Q: The target is a bacterial NUDIX hydrolase: MAGFNLRVYGLVINEQQEILLSDERRSGISFTKFPGGGVNENEGILDALHREFREELGSDILSSSFFYFNDFYQNSAFRKEDSLVVFYYLVKIKSDFQLPKGDDLPLGSNDPSDFERFRWVPLKGFMEELLTFPLDREAMKKLIAFHLQ

The starting binder is a nanobody, numbered sequentially: QVQLVESGGGLVQAGGSLTLSCVASGRTSDIPIMGWFRQAPGKEREFVAAILLVNGTTNYADSVKGRFTISRDDAKNTVYLQMNSLKPEETAVYYCAAISLFGSSSSRKNDEYWGQGTQVTVSS

Co-folded model of the target and the binder:
């Protein structure tokens, strides 16, 4: 049976016109995305966004407004029946927010090194290739177009 | 949830070749990374190879670079490990692993899924 996989991410732009990105490494492979994650059963999309920000950033969301979702069909390469739907919200957090320290993981061990960390990246001259996933790149293209108006 | 089933293990002479397969089923649309690990008797499980499914980027343990190749067949939800020039010290149970981006309510940890393993025995 085909199913829907729902995810929600926050687009956080600070006063310096920088956007907040999340870097993650698993099994020596790195990927970059927006803060956020999956929408669990029995929670709303905004509930999930608030939960993910508390869990990942240690921060409450002061305000949010809907920005974009992929209104086209996006299947998994592994299962054509499954649909991926990703919601992107413009998010404001407190002005004195400080980036959390990333998890310290052994980088020289025989085990794969894992980490999650956050960084601010300027909107000016943003290269969509910094984002690993095609849906995030689409959202970023729309955000840049919106911001330049 | 994701289920992983390995196959293709067996007995092979040193210097020989073997292809392992890992078939993934369930909620596979949220799996960004699949990989292979191995565990010899009395040793800790060690990394062998991984692939980022969105663009095919790979990573290999130094001990297998140039001899092992990880690849995928998107239509069959299958990842392969081609093992060439096998050495007796590579005798181990080989496990397929997957990392899901579908988050749980517990912290920022992504879910990890493991297969049951397939035995590879390399005779001298």
């Amino acid at each position: 049976m085909a199913g829907f996989n729902l995810r929600v991410y926050g687009l956080v732009i600070n006063e310096q016109q920088e956007i907040l990105l999340s870097d993650e490494r698993r099994s020596g492979i790195s990927f970059t995305k927006f803060p956020g994650g999956g929408v669990n059963e029995n929670e709303g999309i905004l509930d999930a966004l608030h939960r993910e920000f508390r869990e990942e950033l240690g921060s409450d969301i002061l305000s949010s407004s809907f920005f974009y979702f992929n209104d086209f069909y996006q299947n998994s390469a592994f299962r054509k029946e499954d649909s991926l739907v990703v919601f992107y919200y413009l998010v404001k957090i407190k002005s004195d927010f400080q980036l959390p320290k990333g998890d310290d993981l052994p980088l020289g061990s025989n085990d794969p090194s894992d980490f999650e960390r956050f960084r601010w990246v300027p909107l000016k001259g943003f290269m969509e290739e910094l984002l690993t996933f095609p849906l995030d790149r689409e959202a970023m293209k729309k955000l840049i177009a919106f911001h330049l108006q | 949830q994701v289920q992983l089933v390995e196959s293709g293990g067996g007995l092979v002479q040193a210097g020989g070749s073997l292809t392992l397969s890992c078939v993934a089923s369930g909620r596979t649309s949220d799996i960004p990374i699949m990989g292979w690990f191995r565990q010899a008797p009395g040793k800790e499980r060690e990394f062998v190879a991984a692939i980022l499914l969105v663009n095919g980027t790979t990573n290999y343990a130094d001990s297998v670079k140039g001899r092992f190749t990880i690849s995928r067949d998107d239509a069959k939800n299958t990842v392969y490990l081609q093992m060439n020039s096998l050495k007796p010290e590579e005798t181990a149970v080989y496990y397929c692993a997957a990392i899901s981006l579908f988050g749980s309510s517990s912290s920022r940890k992504n879910d990890e899924y493991w297969g049951q393993g397939t035995q590879v025995t390399v005779s001298s």

A: All structures and binding effects here are computed, not measured in a laboratory.

Q: After L52K and F102Y, how well does the nanobody bind?

A: Probably far less well than before, with no reliable placement on the target. In the parent, CDR2's L52 rests against the target's I29, while CDR3's F102 grazes the target's R7 and V39. Lysine may suit that hydrophobic contact poorly, but either substitution could be responsible.

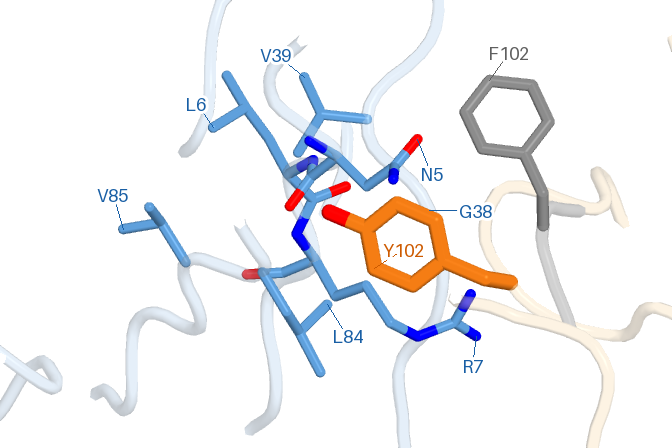
F102Y overlaid on the parent's pose near the target's R7 and V39, with the old side chain gray, the new orange and target residues blue. Throughout, dashed lines are the polar contacts of just the one model drawn; the discussion ignores those that don't recur across predictions.

Q: Say whether L52I alone raises binding.

A: It doesn't; predicted binding falls steeply, and no convincing complex forms. Isoleucine is as hydrophobic as leucine but branches closer to the backbone, so the fit against the target's I29 may depend on shape.

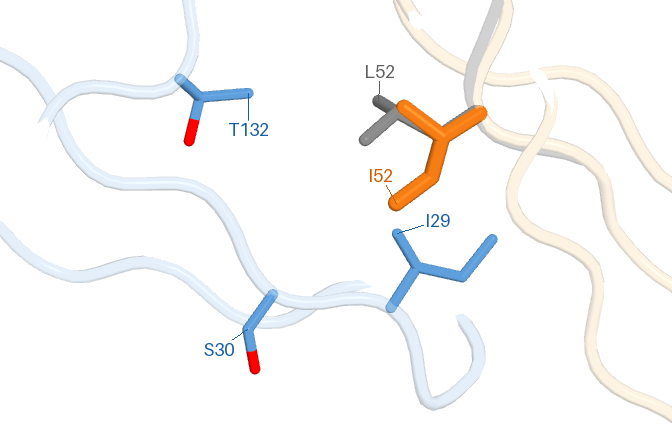
L52I overlaid on the parent's pose, beside the target's I29, S30 and T132.

Q: Explain how G26Q with L52I changes binding.

A: The pair badly erodes predicted binding and leaves the pose uncertain. The parent's G26, in CDR1, hydrogen-bonds through its backbone to the target's R79. L52I is already very costly alone, so this says little about glutamine.

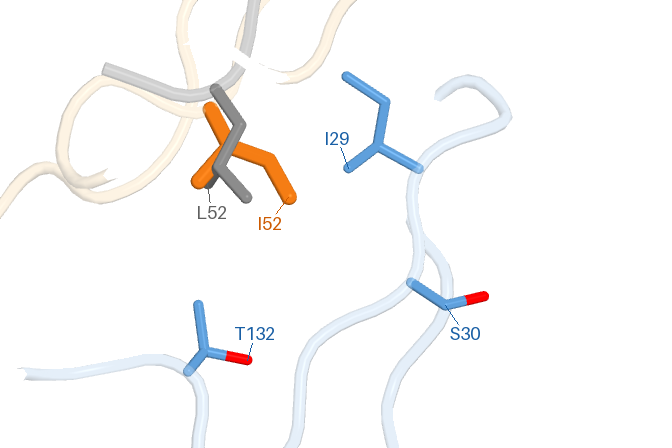
L52I with the target's I29, S30 and T132.

Q: Is D30K bad news for binding?

A: Yes, very bad news in the prediction, which finds no dependable pose. The parent's D30, in CDR1, lies against the target's N5. With the target's R7 nearby, an acid plausibly suits this spot better than a positive charge.

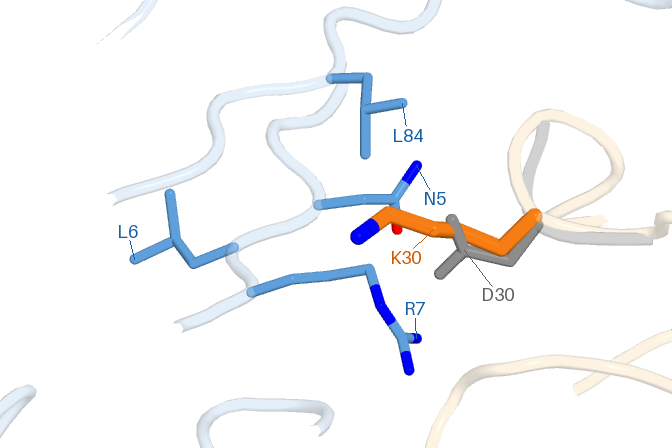
D30K overlaid on the parent's pose, near the target's N5 and R7.

Q: True or false: R27E with D30Q makes a weaker binder.

A: True, it is predicted to be far weaker, without a settled pose. The parent's R27 only brushes the target's N5, E41, R79 and D82. Reversing its charge near those acids could hurt, as could losing the acid at binder position 30; the effects can't be separated.

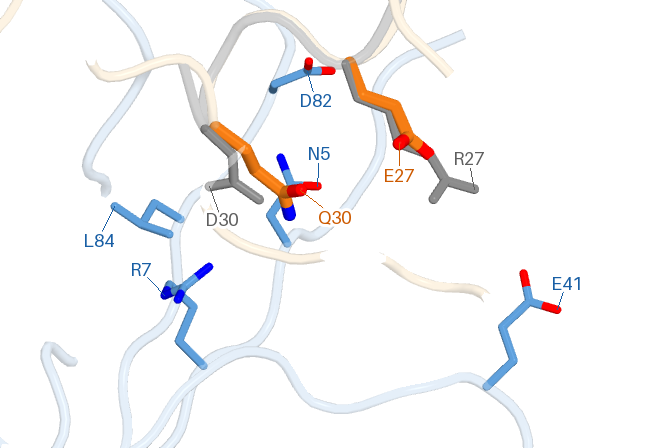
D30Q and R27E overlaid on the parent's pose, near the target's N5, R7, E41 and D82.

Q: What does F102R do to the strength of the complex?

A: It strengthens the modelled complex greatly. Where phenylalanine made only glancing contact, arginine forms salt bridges with the target's E56 and E116, and its backbone hydrogen-bonds to the target's R7 and G38. A long, positive side chain seems well suited to reaching those acids. The binder's framework R72 also gains a hydrogen bond to the backbone of the target's A77. This mutant becomes the parent.

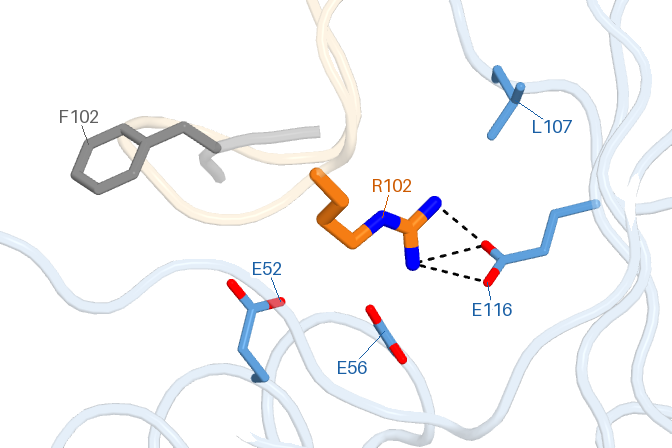
F102R, with the old binder overlaid on the new pose, near the target's E52, E56 and E116.

Q: After T28S, how well does it bind?

A: Probably about as well as before. Serine lacks threonine's methyl group, and this CDR1 position loses its packing against the target's F78. The binder's V2 and R72 pick up contacts with that residue, perhaps compensating. The parent stays.

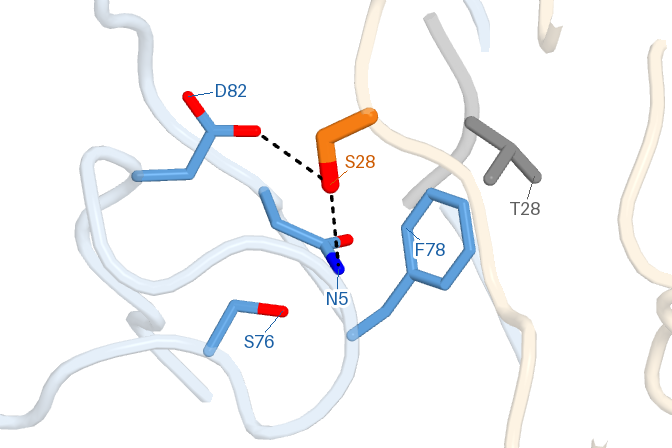
T28S with the target's N5, S76 and F78.

Q: Say whether L52E with L53I raises binding.

A: It doesn't; it lowers predicted binding sharply, leaving no trustworthy pose. These CDR2 leucines sit against the target's I29 and F78, respectively. Adding charge at one and reshaping the other could each spoil a hydrophobic fit.

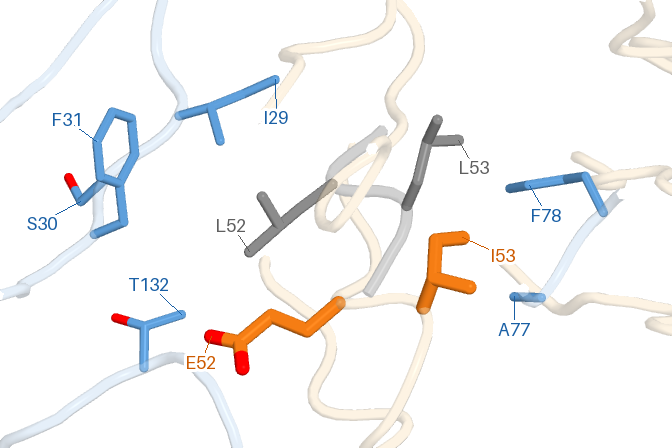
L53I and L52E with the target's I29, A77 and F78.

Q: Explain how I33L with A50H changes binding.

A: They severely erode predicted binding, and the nanobody finds no clear placement. CDR1's I33 nestles against the target's R26, I29 and F31, while CDR2's small A50 skims the target's S27 and I29. Histidine may crowd that loop, or leucine may fit it poorly.

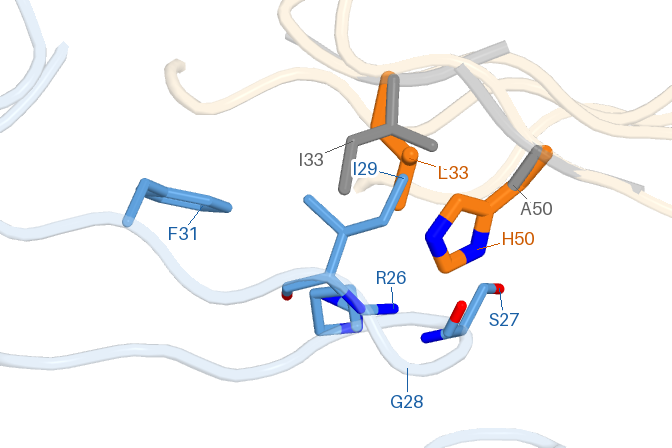
I33L and A50H overlaid on the parent's pose, beside the target's R26, S27, I29 and F31.

Q: Is I99A with R102H bad news for binding?

A: Yes, predicted binding drops. In CDR3, alanine scarcely reaches the target's R26, which isoleucine leaned on. Histidine, shorter than arginine and mostly neutral, loses the salt bridges to the target's E56 and E116. Either loss could matter.

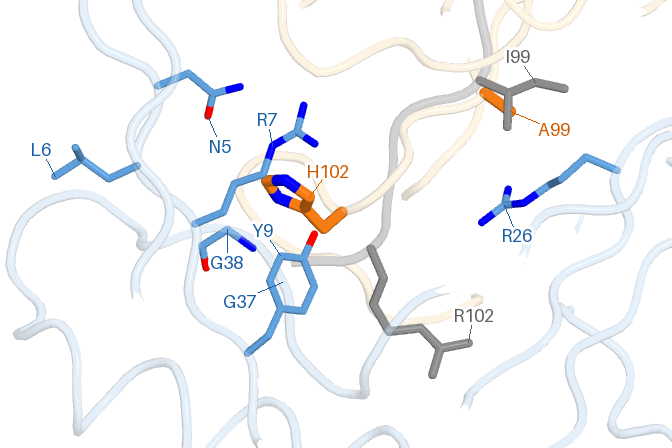
R102H and I99A with the target's R7, R26, G37 and G38.

Q: True or false: S104G makes a weaker binder.

A: False; its predicted binding barely shifts. This CDR3 serine only brushes the target's N40. A backbone hydrogen bond to the target's R51 moves from the binder's G103 to the new G104, apparently an even trade. The substitution isn't kept.

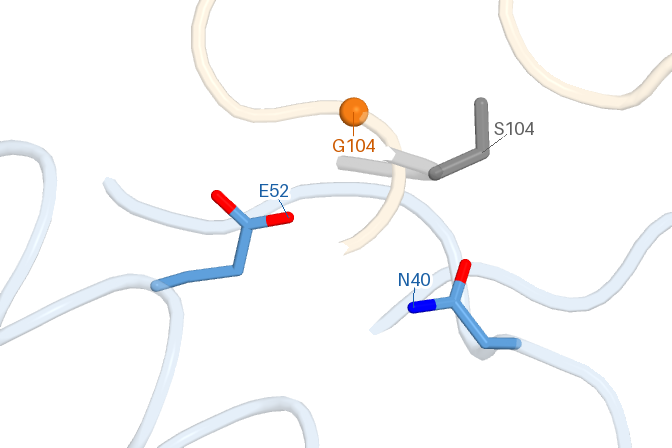
S104G with the target's N40 and E52.

Q: What does N55T with N59Y do to the strength of the complex?

A: It weakens the modelled complex drastically, with no credible pose. In CDR2, N55 has no lasting target contact, whereas N59 hydrogen-bonds to the backbone of the target's S27 and touches its G28 and I29. That makes the bulky tyrosine the likelier cause, though it isn't isolated.

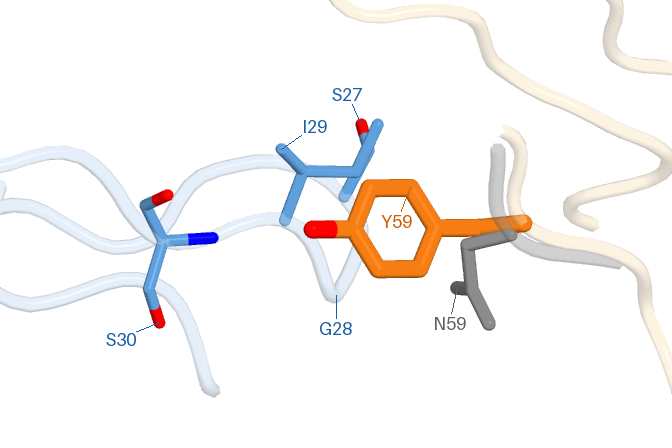
N59Y overlaid on the parent's pose, beside the target's S27, G28 and I29.

Q: After S29A and N59D, how well does it bind?

A: Probably far less well. Binder position 29, in CDR1, makes only faint contacts either way. Aspartate still touches the target's G28 but loses the hydrogen bond to its S27, perhaps because it lacks asparagine's amide donor. The binder's R102 also loses its salt bridges. Neither substitution can be blamed alone.

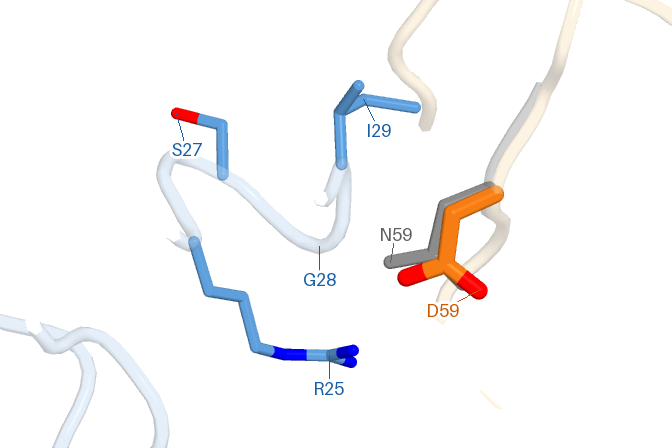
N59D with the target's S27, G28 and I29.

Q: Say whether T28S with E112Q raises binding.

A: It does, in the prediction. The binder's S28 again gives up packing on the target's F78. CDR3's E112 had a salt bridge to the target's R26 and a hydrogen bond to its N110, but sat near its negative D114; glutamine keeps no steady contact. Since T28S alone was neutral, E112Q appears to make the difference, at least alongside it, possibly by relieving repulsion. Both carry forward into the new parent.

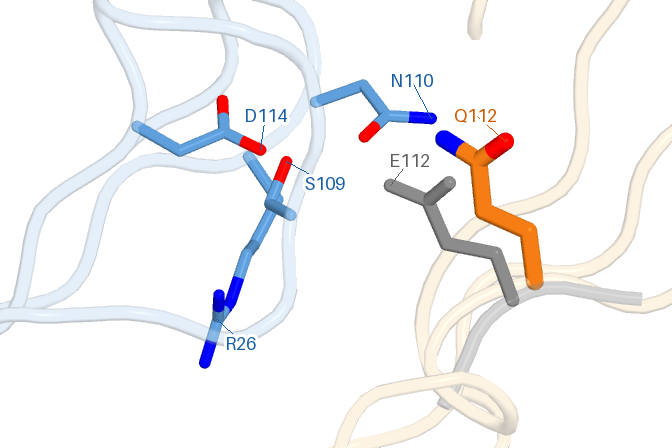
E112Q with the target's R26, N110 and D114.

Q: Explain how V54L changes binding.

A: It erodes predicted binding. This CDR2 valine sits against the target's F133 and P134, and leucine reaches T132 as well. However, the binder's I33 loses the target's F31, and its N77 loses contacts with the target's R79 and E81. The larger side chain may nudge the nanobody out of position.

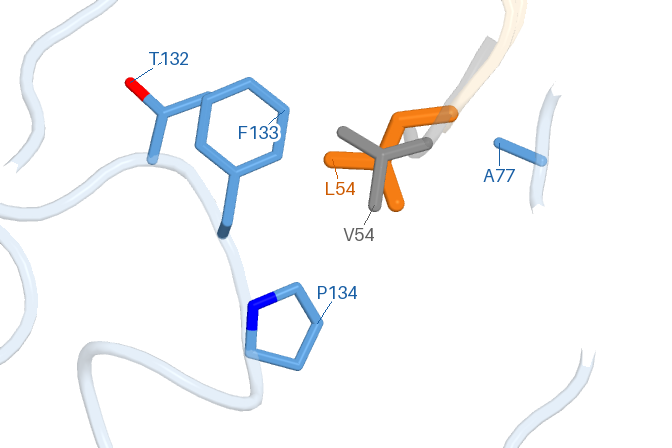
V54L with the target's T132, F133 and P134.

Q: Is N59Q bad news for binding?

A: Yes, very bad news in the prediction, with no reliable pose. Glutamine keeps the amide but is a carbon longer. The hydrogen bond to the backbone of the target's S27 seems to need both asparagine's reach and its chemistry, consistent with the tyrosine and aspartate mutants.

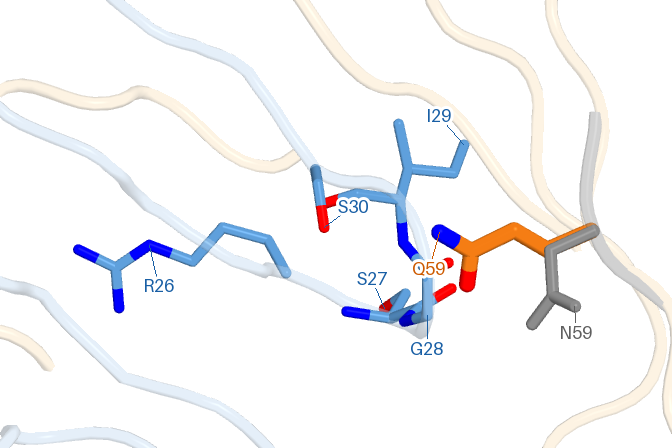
N59Q overlaid on the parent's pose, beside the target's S27 and G28.

Q: True or false: A50V makes a weaker binder.

A: True, it is predicted to be weaker. Valine presses against the target's S27 and I29, which alanine only skimmed, but the binder's I33 loses the target's F31. Extra bulk may prop the surfaces apart, which would also fit the histidine mutant.

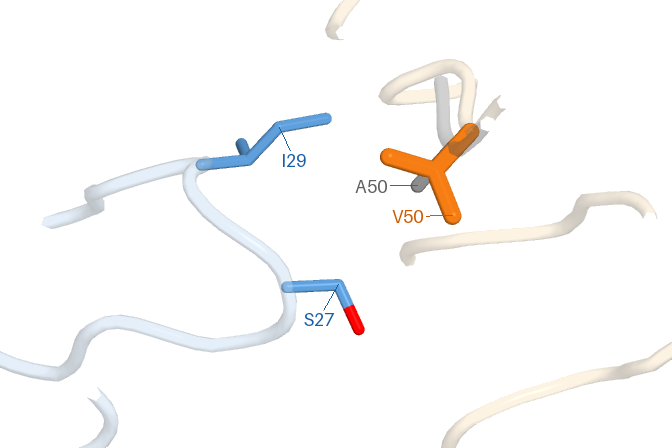
A50V with the target's S27 and I29.

Q: What does G26Y with G103N do to the strength of the complex?

A: It weakens the modelled complex greatly. Tyrosine keeps the backbone hydrogen bond to the target's R79 and adds contact with its F78, which the binder's V2 loses. The binder's S29 also loses a backbone hydrogen bond to the target's R7. Position 103, in CDR3, merely shifts from grazing the target's E55 to grazing its N40. These contacts don't readily explain so large a drop; either glycine may permit a needed loop shape.

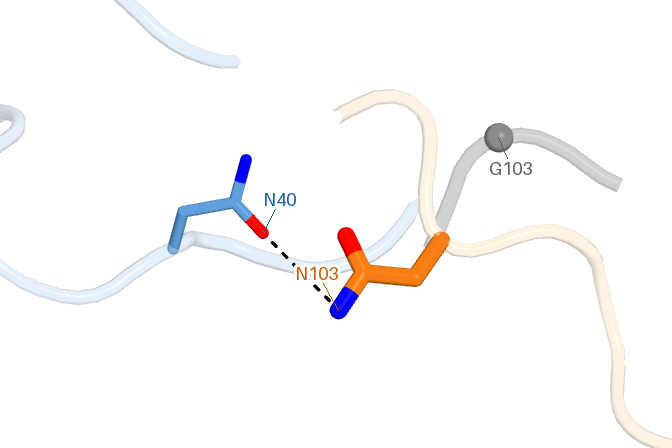
G103N, with the old binder overlaid on the new pose, near the target's N40.

Q: Which design comes out best?

A: The one carrying T28S, F102R and E112Q. It is predicted to bind far better than the start, with moderate confidence in its interface: QVQLVESGGGLVQAGGSLTLSCVASGRSSDIPIMGWFRQAPGKEREFVAAILLVNGTTNYADSVKGRFTISRDDAKNTVYLQMNSLKPEETAVYYCAAISLRGSSSSRKNDQYWGQGTQVTVSS

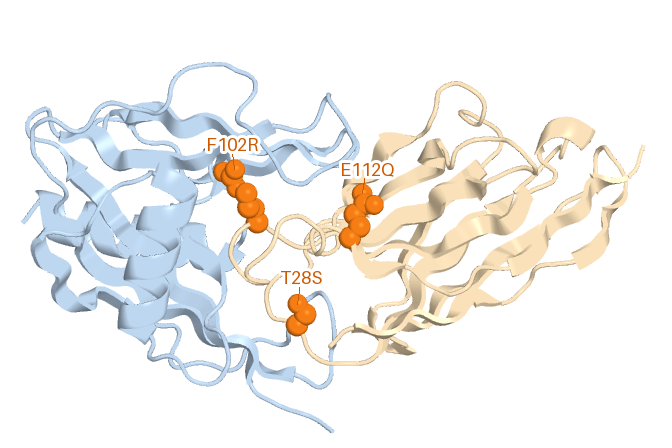
The final complex, target pale blue and binder pale orange, with side chains that differ from the start as orange spheres.

Q: What does this target want from a binder?

A: The predictions favor hydrophobic side chains around the target's F78, supplied by the binder's V2, A24, I31, M34 and L53. They also favor a close fit along the target's stretch from R26 to F31, which meets the binder's hydrophobic I33, F47, L52, I99 and L101. There, leucine at binder position 52, asparagine at 59 and a small alanine at 50 are preferred, while a compact valine at 54 suits the target's F133 and P134.

Among charged positions, they favor aspartate at binder position 30, which pairs with the target's R7 in the final model, and probably a neutral residue at 112. Arginine at 102 gives the largest predicted gain, although its salt bridges are not among the final model's steady contacts.

They disfavor a positive charge at binder position 30, extra bulk at 50 or 54, and even conservative substitutions at 52 or 59.